A tryptophan set in a run of acidic residues marks one side of this binding site, and helices bearing methionine and leucine form the other. The target is a DUF433 domain-containing protein from Halobacteria, and the binder is a nanobody, numbered sequentially along its chain.

Target: MSNTVEIVETPDVLHGQPRIEGTRLGVFMLGEMIRRGEWTAEEVIDEWDELTREHVEAVLEYYDGHPEEMEDHRRERNALLQEIDEREGNADRKQQDRSASNA

Starting nanobody: QVQLVEYGGGSVQAGGYLRLSCVASGSTDSIIPMGWYRQAPGKERELVASITQKGRTKYADSVKGRFTISRDNAKNTVYLQMNSLKPEDTAVYYCAAKDIDLFGIRYWGQGTQVTVSS

The two are predicted to dock like this:
Amino acid sequence: MSNTVEIVETPDVLHGQPRIEGTRLGVFMLGEMIRRGEWTAEEVIDEWDELTREHVEAVLEYYDGHPEEMEDHRRERNALLQEIDEREGNADRKQQDRSASNA
Amino acid sequence: QVQLVEYGGGSVQAGGYLRLSCVASGSTDSIIPMGWYRQAPGKERELVASITQKGRTKYADSVKGRFTISRDNAKNTVYLQMNSLKPEDTAVYYCAAKDIDLFGIRYWGQGTQVTVSS
């Protein structure tokens, strides 16, 4: 018998981002892969050792139910990517990440 | 910050083999999974193989049975053994990893050229 899948926020883990309880796998990262990166649930499950279908279902329920929070995280990620590209002088990284998010 | 550096590219005849390695350095505690992608001229970058922290693998259909991905977690290194190489495998090969602590930002190496002659 396994525990129910829960989405939790803990300040010390992922800076308080929503995540699957017992993992460091965040709702925003996984949700972006499936909803905006065109990944199937099966492909995402194959990407990490800890994931089950039930985990993905819980992630998507939270992601879809909190669109403003997800948009805030998206802005934060994009600002970080821009800062990294400017520091390294690599404009191509920004476009490549969009292709990788398509994955 | 994390840096990925690829090694082992080169030119070989069809039917030959190469072994690529990718060394991750810097703050590597949160970068998983790792994988290899390739990009031929005029084509989009595509997944070749990936490997999880515990060693579970997946491969593109076009390389199954010919390529083997492996990792050495102590050295933060991922390898790609490429056997039975074909001219169609000619591409720049990139190592990639995601940083799960930073919203899943994907890091790429600079790439290593693999050229397979007929």

At the outset, the binder's CDR2 faces the target's acidic D46, E47 and D49, while CDR3 reaches from target W48 across to L80 and L81. All structures and outcomes here are computer predictions, untested by experiment.

## Reworking CDR3

How does L102->G/F103->Y/R106->K affect the bound state? It is predicted to stabilise it. Binder Y103 keeps the old ring's place among target Q17, F28, H73, E76 and R77, and adds a hydrogen bond to E76. G102 gives up most of leucine's contact with target L80, and K106 stays peripheral. The new bond may help, though no replacement is isolated. This mutant becomes the parent sequence.

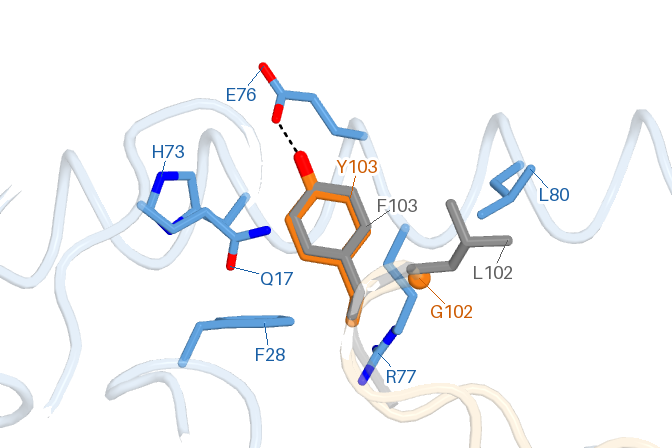
F103->Y and L102->G near target F28, E76 and L80, with old side chains gray, new ones orange and target residues blue. The close-ups each come from a single predicted structure, whose polar contacts are dashed; the text counts only contacts that most of the models share.

## CDR1 and position 102

Is S30->R/P33->I/G102->V a weaker or stronger partner? Apparently neither, by prediction, so the parent sequence stays. In a different pose, binder V102 meets target R77 and L81, and I33 trades target E47 and W48 for W39. Binder R30 sits near the like charge of target R24, perhaps offsetting any gain.

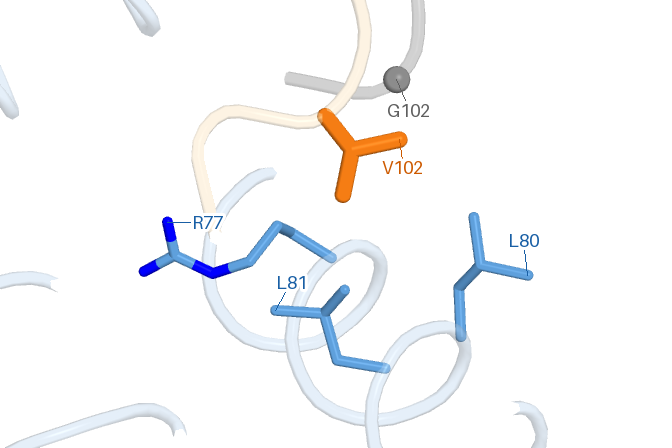
G102->V with target R77, L80 and L81.

## Rearranging rings

Does G102->Y/Y103->H/Y107->H improve binding? No, predicted binding falls. Binder H103 hydrogen-bonds to target Q17 and E76, but Y102 only grazes L80, and H107 loses tyrosine's contact with target I84. The pose shifts, and the lost nonpolar contact may be part of the cost.

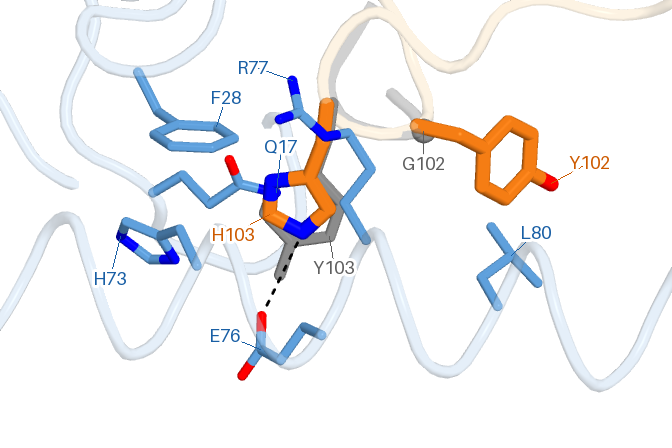
Y103->H and G102->Y near target Q17, E76 and L80.

## Aspartate at 104

What does G104->D do to the bound state? The model has it greatly destabilised. Glycine only brushed target M29. Aspartate presses against it and forms a salt bridge with target R77, but also approaches the negative E32, and the pose moves. This spot probably has little room for a side chain.

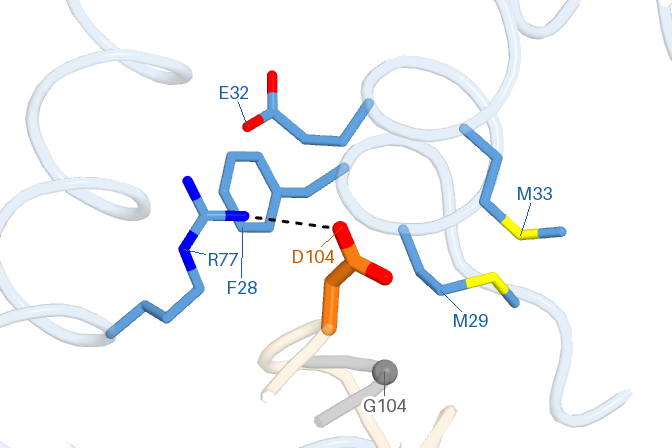
G104->D among target M29, E32 and R77.

## Positions 100, 101 and 106

Is I100->L/D101->G/K106->R a weaker or stronger partner? Weaker, the prediction suggests. Binder R106 gains a salt bridge to target D97, but G101 loses the one to target R24, and L100 drops isoleucine's contact with R24 too. Letting go of that arginine may outweigh the gain.

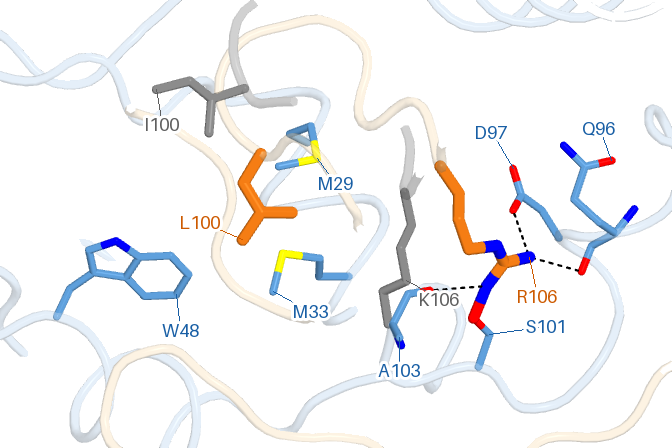
I100->L and K106->R near target M29, W48 and D97.

## Two lysines and an isoleucine

Does K58->L/K98->R/I105->L tighten binding? No, it is predicted to bind worse. Binder L58 loses the salt bridge to target E47, although R98 supplies a new one. L105 no longer reaches target I84, and binder I100 leaves target W48. Thinner nonpolar packing is one possible cause.

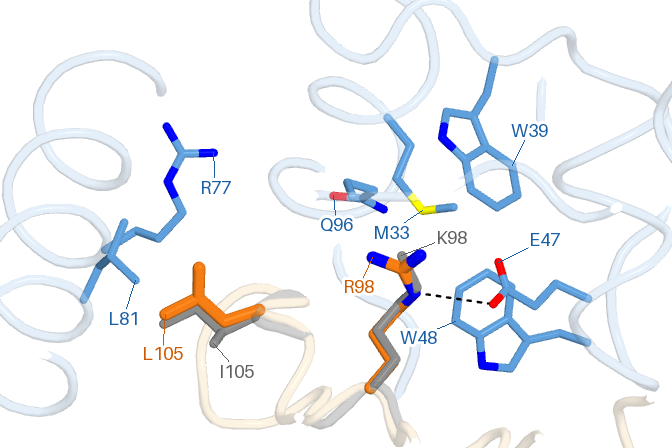
I105->L and K98->R near target E47, W48 and L81.

## Serine, asparagine and valine

How does the bound state respond to S30->N/I100->S/Y107->V? It is computed to be less stable. Binder S100 abandons isoleucine's packing against target M29 and W48, V107 loses target I84, and N30 makes only glancing contacts. The smaller side chains probably leave these hydrophobic surfaces less well covered.

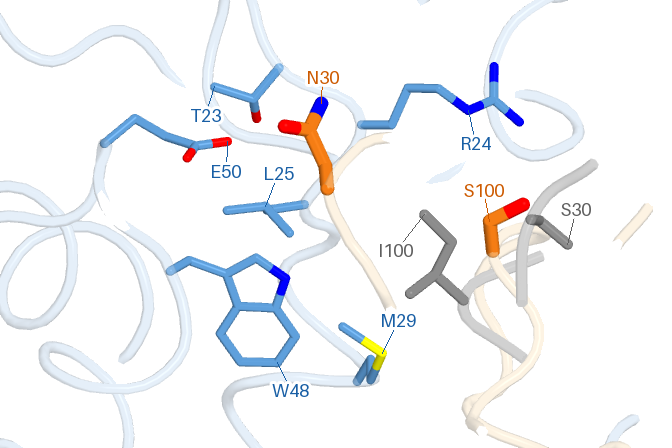
I100->S and S30->N near target R24, M29 and W48.

## Branched side chains

Is K98->T/G104->T/I105->V a weaker or stronger partner? Much weaker, according to the model, which finds no reliable pose. In the parent sequence, K98 lies against target W48 and I105 against R77, L80, L81 and I84. Shortening both while filling position 104 could spoil the fit, but there are no trustworthy new contacts to check.

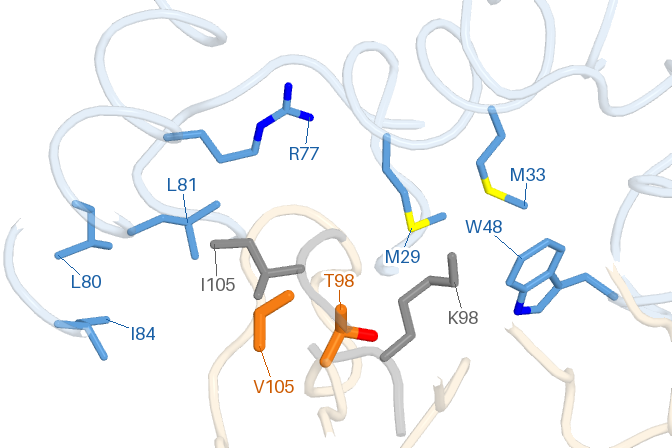
I105->V and K98->T near target W48, L80 and L81.

## Phenylalanine at 100

Does P33->A/D99->V/I100->F help the binder? Yes, predicted binding goes up. Binder F100 keeps target R24 and M29 and exchanges W48 for L25, a good setting for an aromatic ring. A33, having left target E47 and W48, and V99 make only light contact. As the pose shifts, binder I32 meets target M33, and T52 moves from target D49 to W39 and E47. Credit cannot be divided, but all three replacements enter the parent sequence.

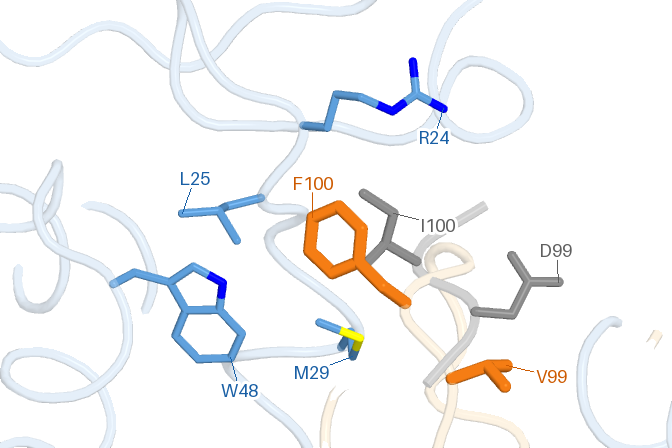
I100->F and D99->V beside target R24, L25 and M29.

## The charges of CDR2

What is the impact of R56->V/K58->S/G104->A on the bound state? Severe destabilisation is predicted, with no dependable pose. The mutant removes binder R56's salt bridge to target D46 and K58's to target E43. These plausibly matter on so acidic a surface, though the lost glycine could also be responsible.

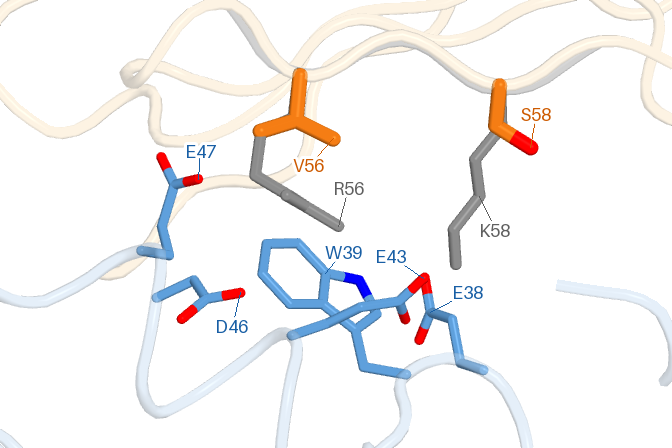
R56->V and K58->S laid onto the parent sequence's pose, near target E43, D46 and E47.

## Aspartate at 52

Is T52->D a weaker or stronger partner? Far weaker, it appears, and the model cannot settle on a pose. Binder T52 rests against target W39 and hydrogen-bonds to E47. Aspartate would put a negative charge beside that glutamate, making repulsion a likely explanation.

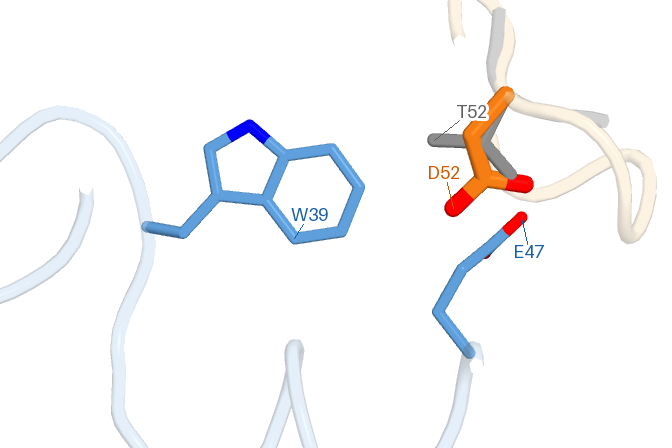
T52->D laid onto the parent sequence's pose, beside target W39 and E47.

## Tryptophan at 98

Does K98->W improve binding? No, predicted binding drops sharply. Binder K98 touches target M33 and forms a salt bridge with E38. Tryptophan gives up the bridge and contacts target M29, M33 and W39. Despite that packing, a bulky ring seems to suit this partly polar spot poorly.

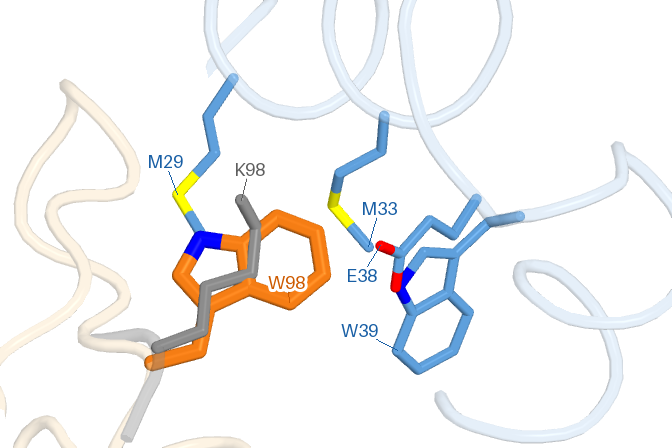
K98->W among target M29, M33, E38 and W39.

## Positions 98, 103 and 105

How does K98->E/Y103->F/I105->V change the bound state? It is strongly destabilised in the model. Binder E98 swaps the salt bridge to target E38 for a hydrogen bond to W39. F103 loses the hydroxyl's bond to target E76, and V105 trades target L80 for R77. Those losses, or an added acid facing an acidic surface, could be to blame.

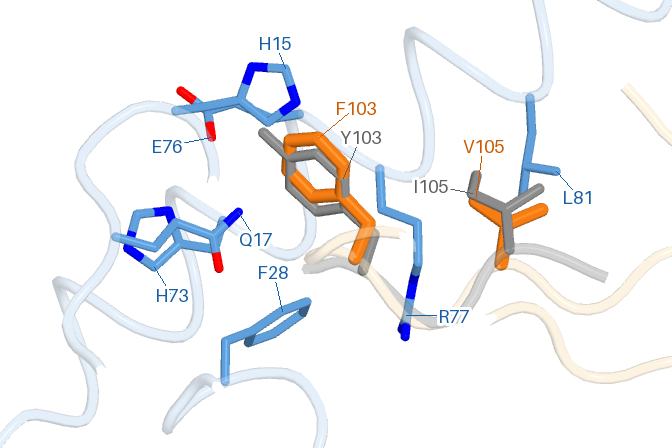
Y103->F and I105->V near target F28, E76, R77 and L81.

## Glutamine at 98

Is K98->Q a weaker or stronger partner? Stronger, the prediction says, and it becomes the parent sequence. Binder Q98 leaves target M33 and E38 and hydrogen-bonds to W39, while the binder's framework Y37 and L47 pick up E38. Lysine's salt bridge is evidently dispensable. Glutamate also bonded to W39, so neutrality may matter, though that mutant carried other replacements.

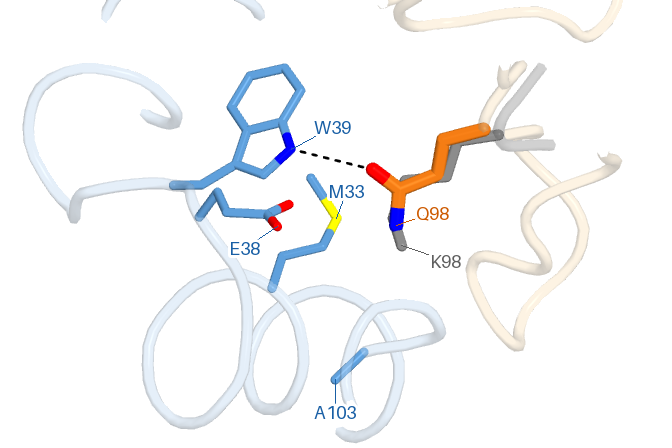
K98->Q near target M33, E38 and W39.

## Positions 54, 100 and 104

Does K54->N/F100->I/G104->L strengthen binding? No, it is expected to bind much worse. Binder N54 loses the salt bridge to target D49 and hydrogen bonds to D46 and E47. I100 trades target R24 and L25 for W48, L104 lies against target M33, and the pose shifts. Any of the three could contribute.

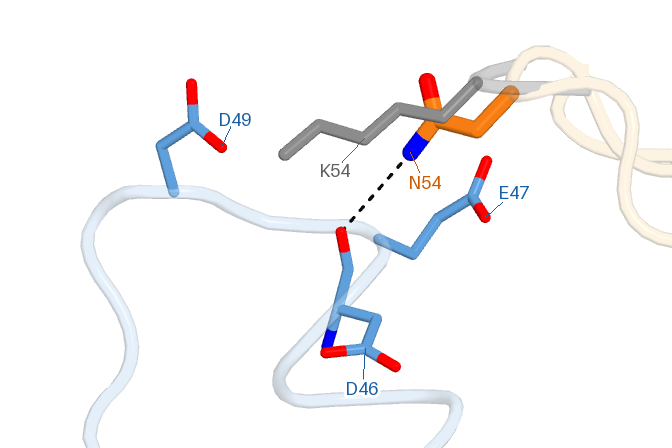
K54->N beside target D46, E47 and D49.

## Tyrosine at 102

What does G102->Y alone do to the bound state? It is predicted to destabilise it greatly. Where glycine hardly made contact, tyrosine meets target L14, H15 and Q17 and hydrogen-bonds to H15. However, binder Q98 loses its bond to target W39, and Y103 its backbone bond to target R77. Accommodating the ring seems to disturb the rest of the loop.

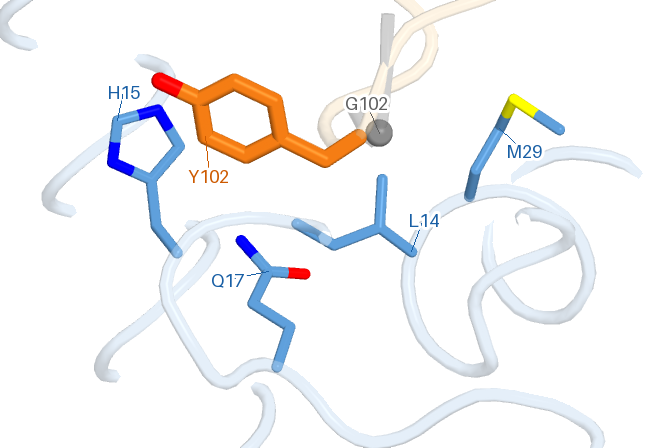
G102->Y against target L14, H15 and Q17.

## Larger aromatics

Is I32->Y/F100->W/I105->V a weaker or stronger partner? Considerably weaker, as modelled. Binder Y32 adds target M29 to its contacts, and W100 exchanges target R24 for W48. V105 keeps L81 but loses R77 and L80, and binder Q98's bond to target W39 disappears. The rings may crowd each other while valine falls short.

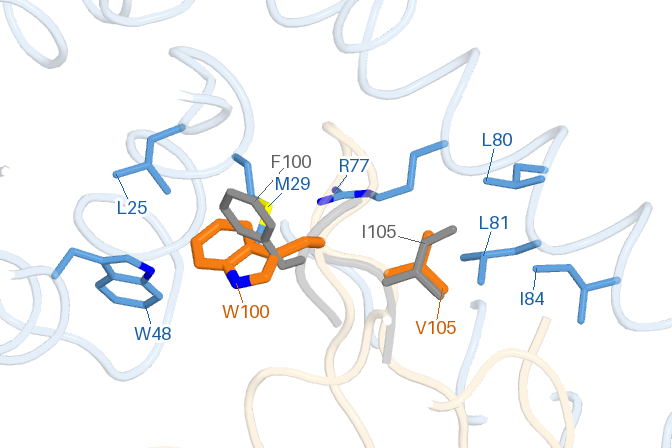
F100->W and I105->V near target M29, W48 and L81.

## Asparagines and a methionine

Does K58->N/G102->M/Y103->N bind the target better? No, the computed binding is far worse. Binder N58 loses its links to target E38 and E43, and N103 retains only R77 from tyrosine's broad contact surface. M102 reaches target L14 and H15, apparently too little to compensate.

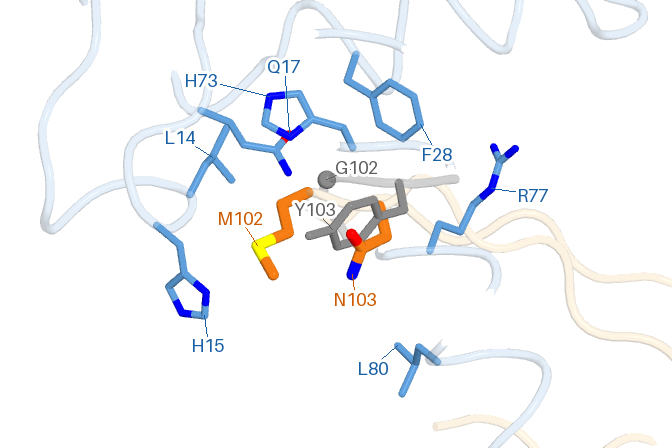
Y103->N and G102->M near target L14, H15, F28 and R77.

## Positions 103 to 105

How would Y103->F/G104->N/I105->L affect the bound state? A large loss of stability is predicted. Binder F103 keeps its packing but not the side-chain bond to target E76, and L105 loses target L80. N104 bonds to the backbone of target M29, yet binder Y37 lets go of target E38. The result fits a preference for glycine at 104 without isolating it.

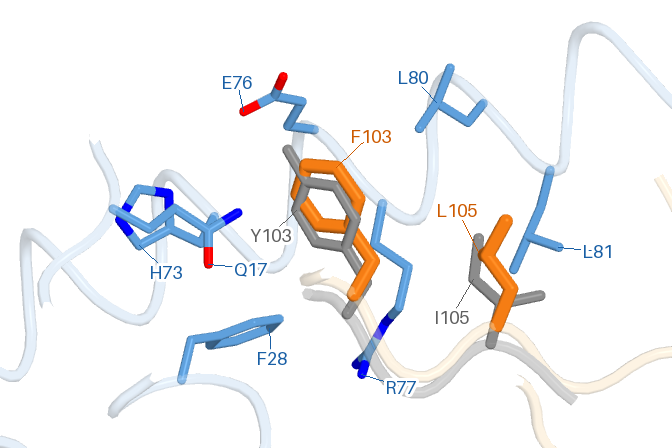
Y103->F and I105->L near target E76, R77, L80 and L81.

## What this target wants

The best design is the K98->Q mutant, which carries P33->A/K98->Q/D99->V/I100->F/L102->G/F103->Y/R106->K relative to the start. It is predicted to bind far better than the starting nanobody, with a confidently modelled interface.

Final sequence: QVQLVEYGGGSVQAGGYLRLSCVASGSTDSIIAMGWYRQAPGKERELVASITQKGRTKYADSVKGRFTISRDNAKNTVYLQMNSLKPEDTAVYYCAAQVFDGYGIKYWGQGTQVTVSS

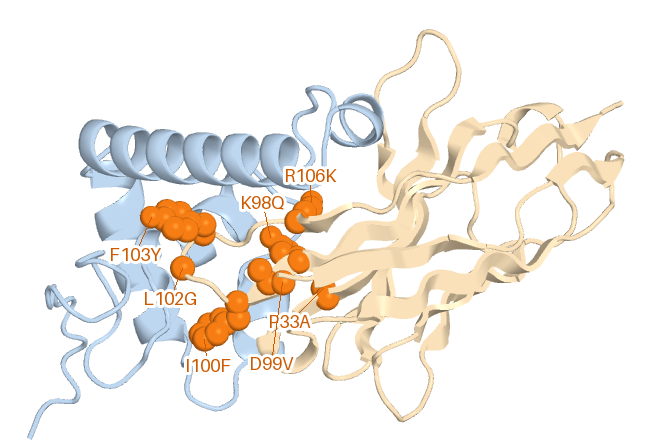
The final complex, with the target pale blue, the binder pale orange and side chains that differ from the start as orange spheres.

Against the target's acidic E43, D46, E47 and D49, the predictions favor positive binder residues K54, R56 and K58, with an uncharged T52. They favor neutral, polar Q98 facing target W39, with binder Y37 and K106 engaging target E38.

On the more hydrophobic surfaces, they favor binder I32 against target M33 and W48, F100 against L25 and M29, and Y103 against F28, with its hydroxyl on E76. Binder I105 covers target L80 and L81, and Y107 covers I84. These preferences come from combined replacements, so they are less certain.

Single replacements give the clearest predicted warnings: avoid aspartate at binder positions 52 and 104, tryptophan at 98 and tyrosine at 102. Glycine looks safest at 102 and especially at 104, where every mutant with a side chain fares far worse in the model, even when it makes new contacts.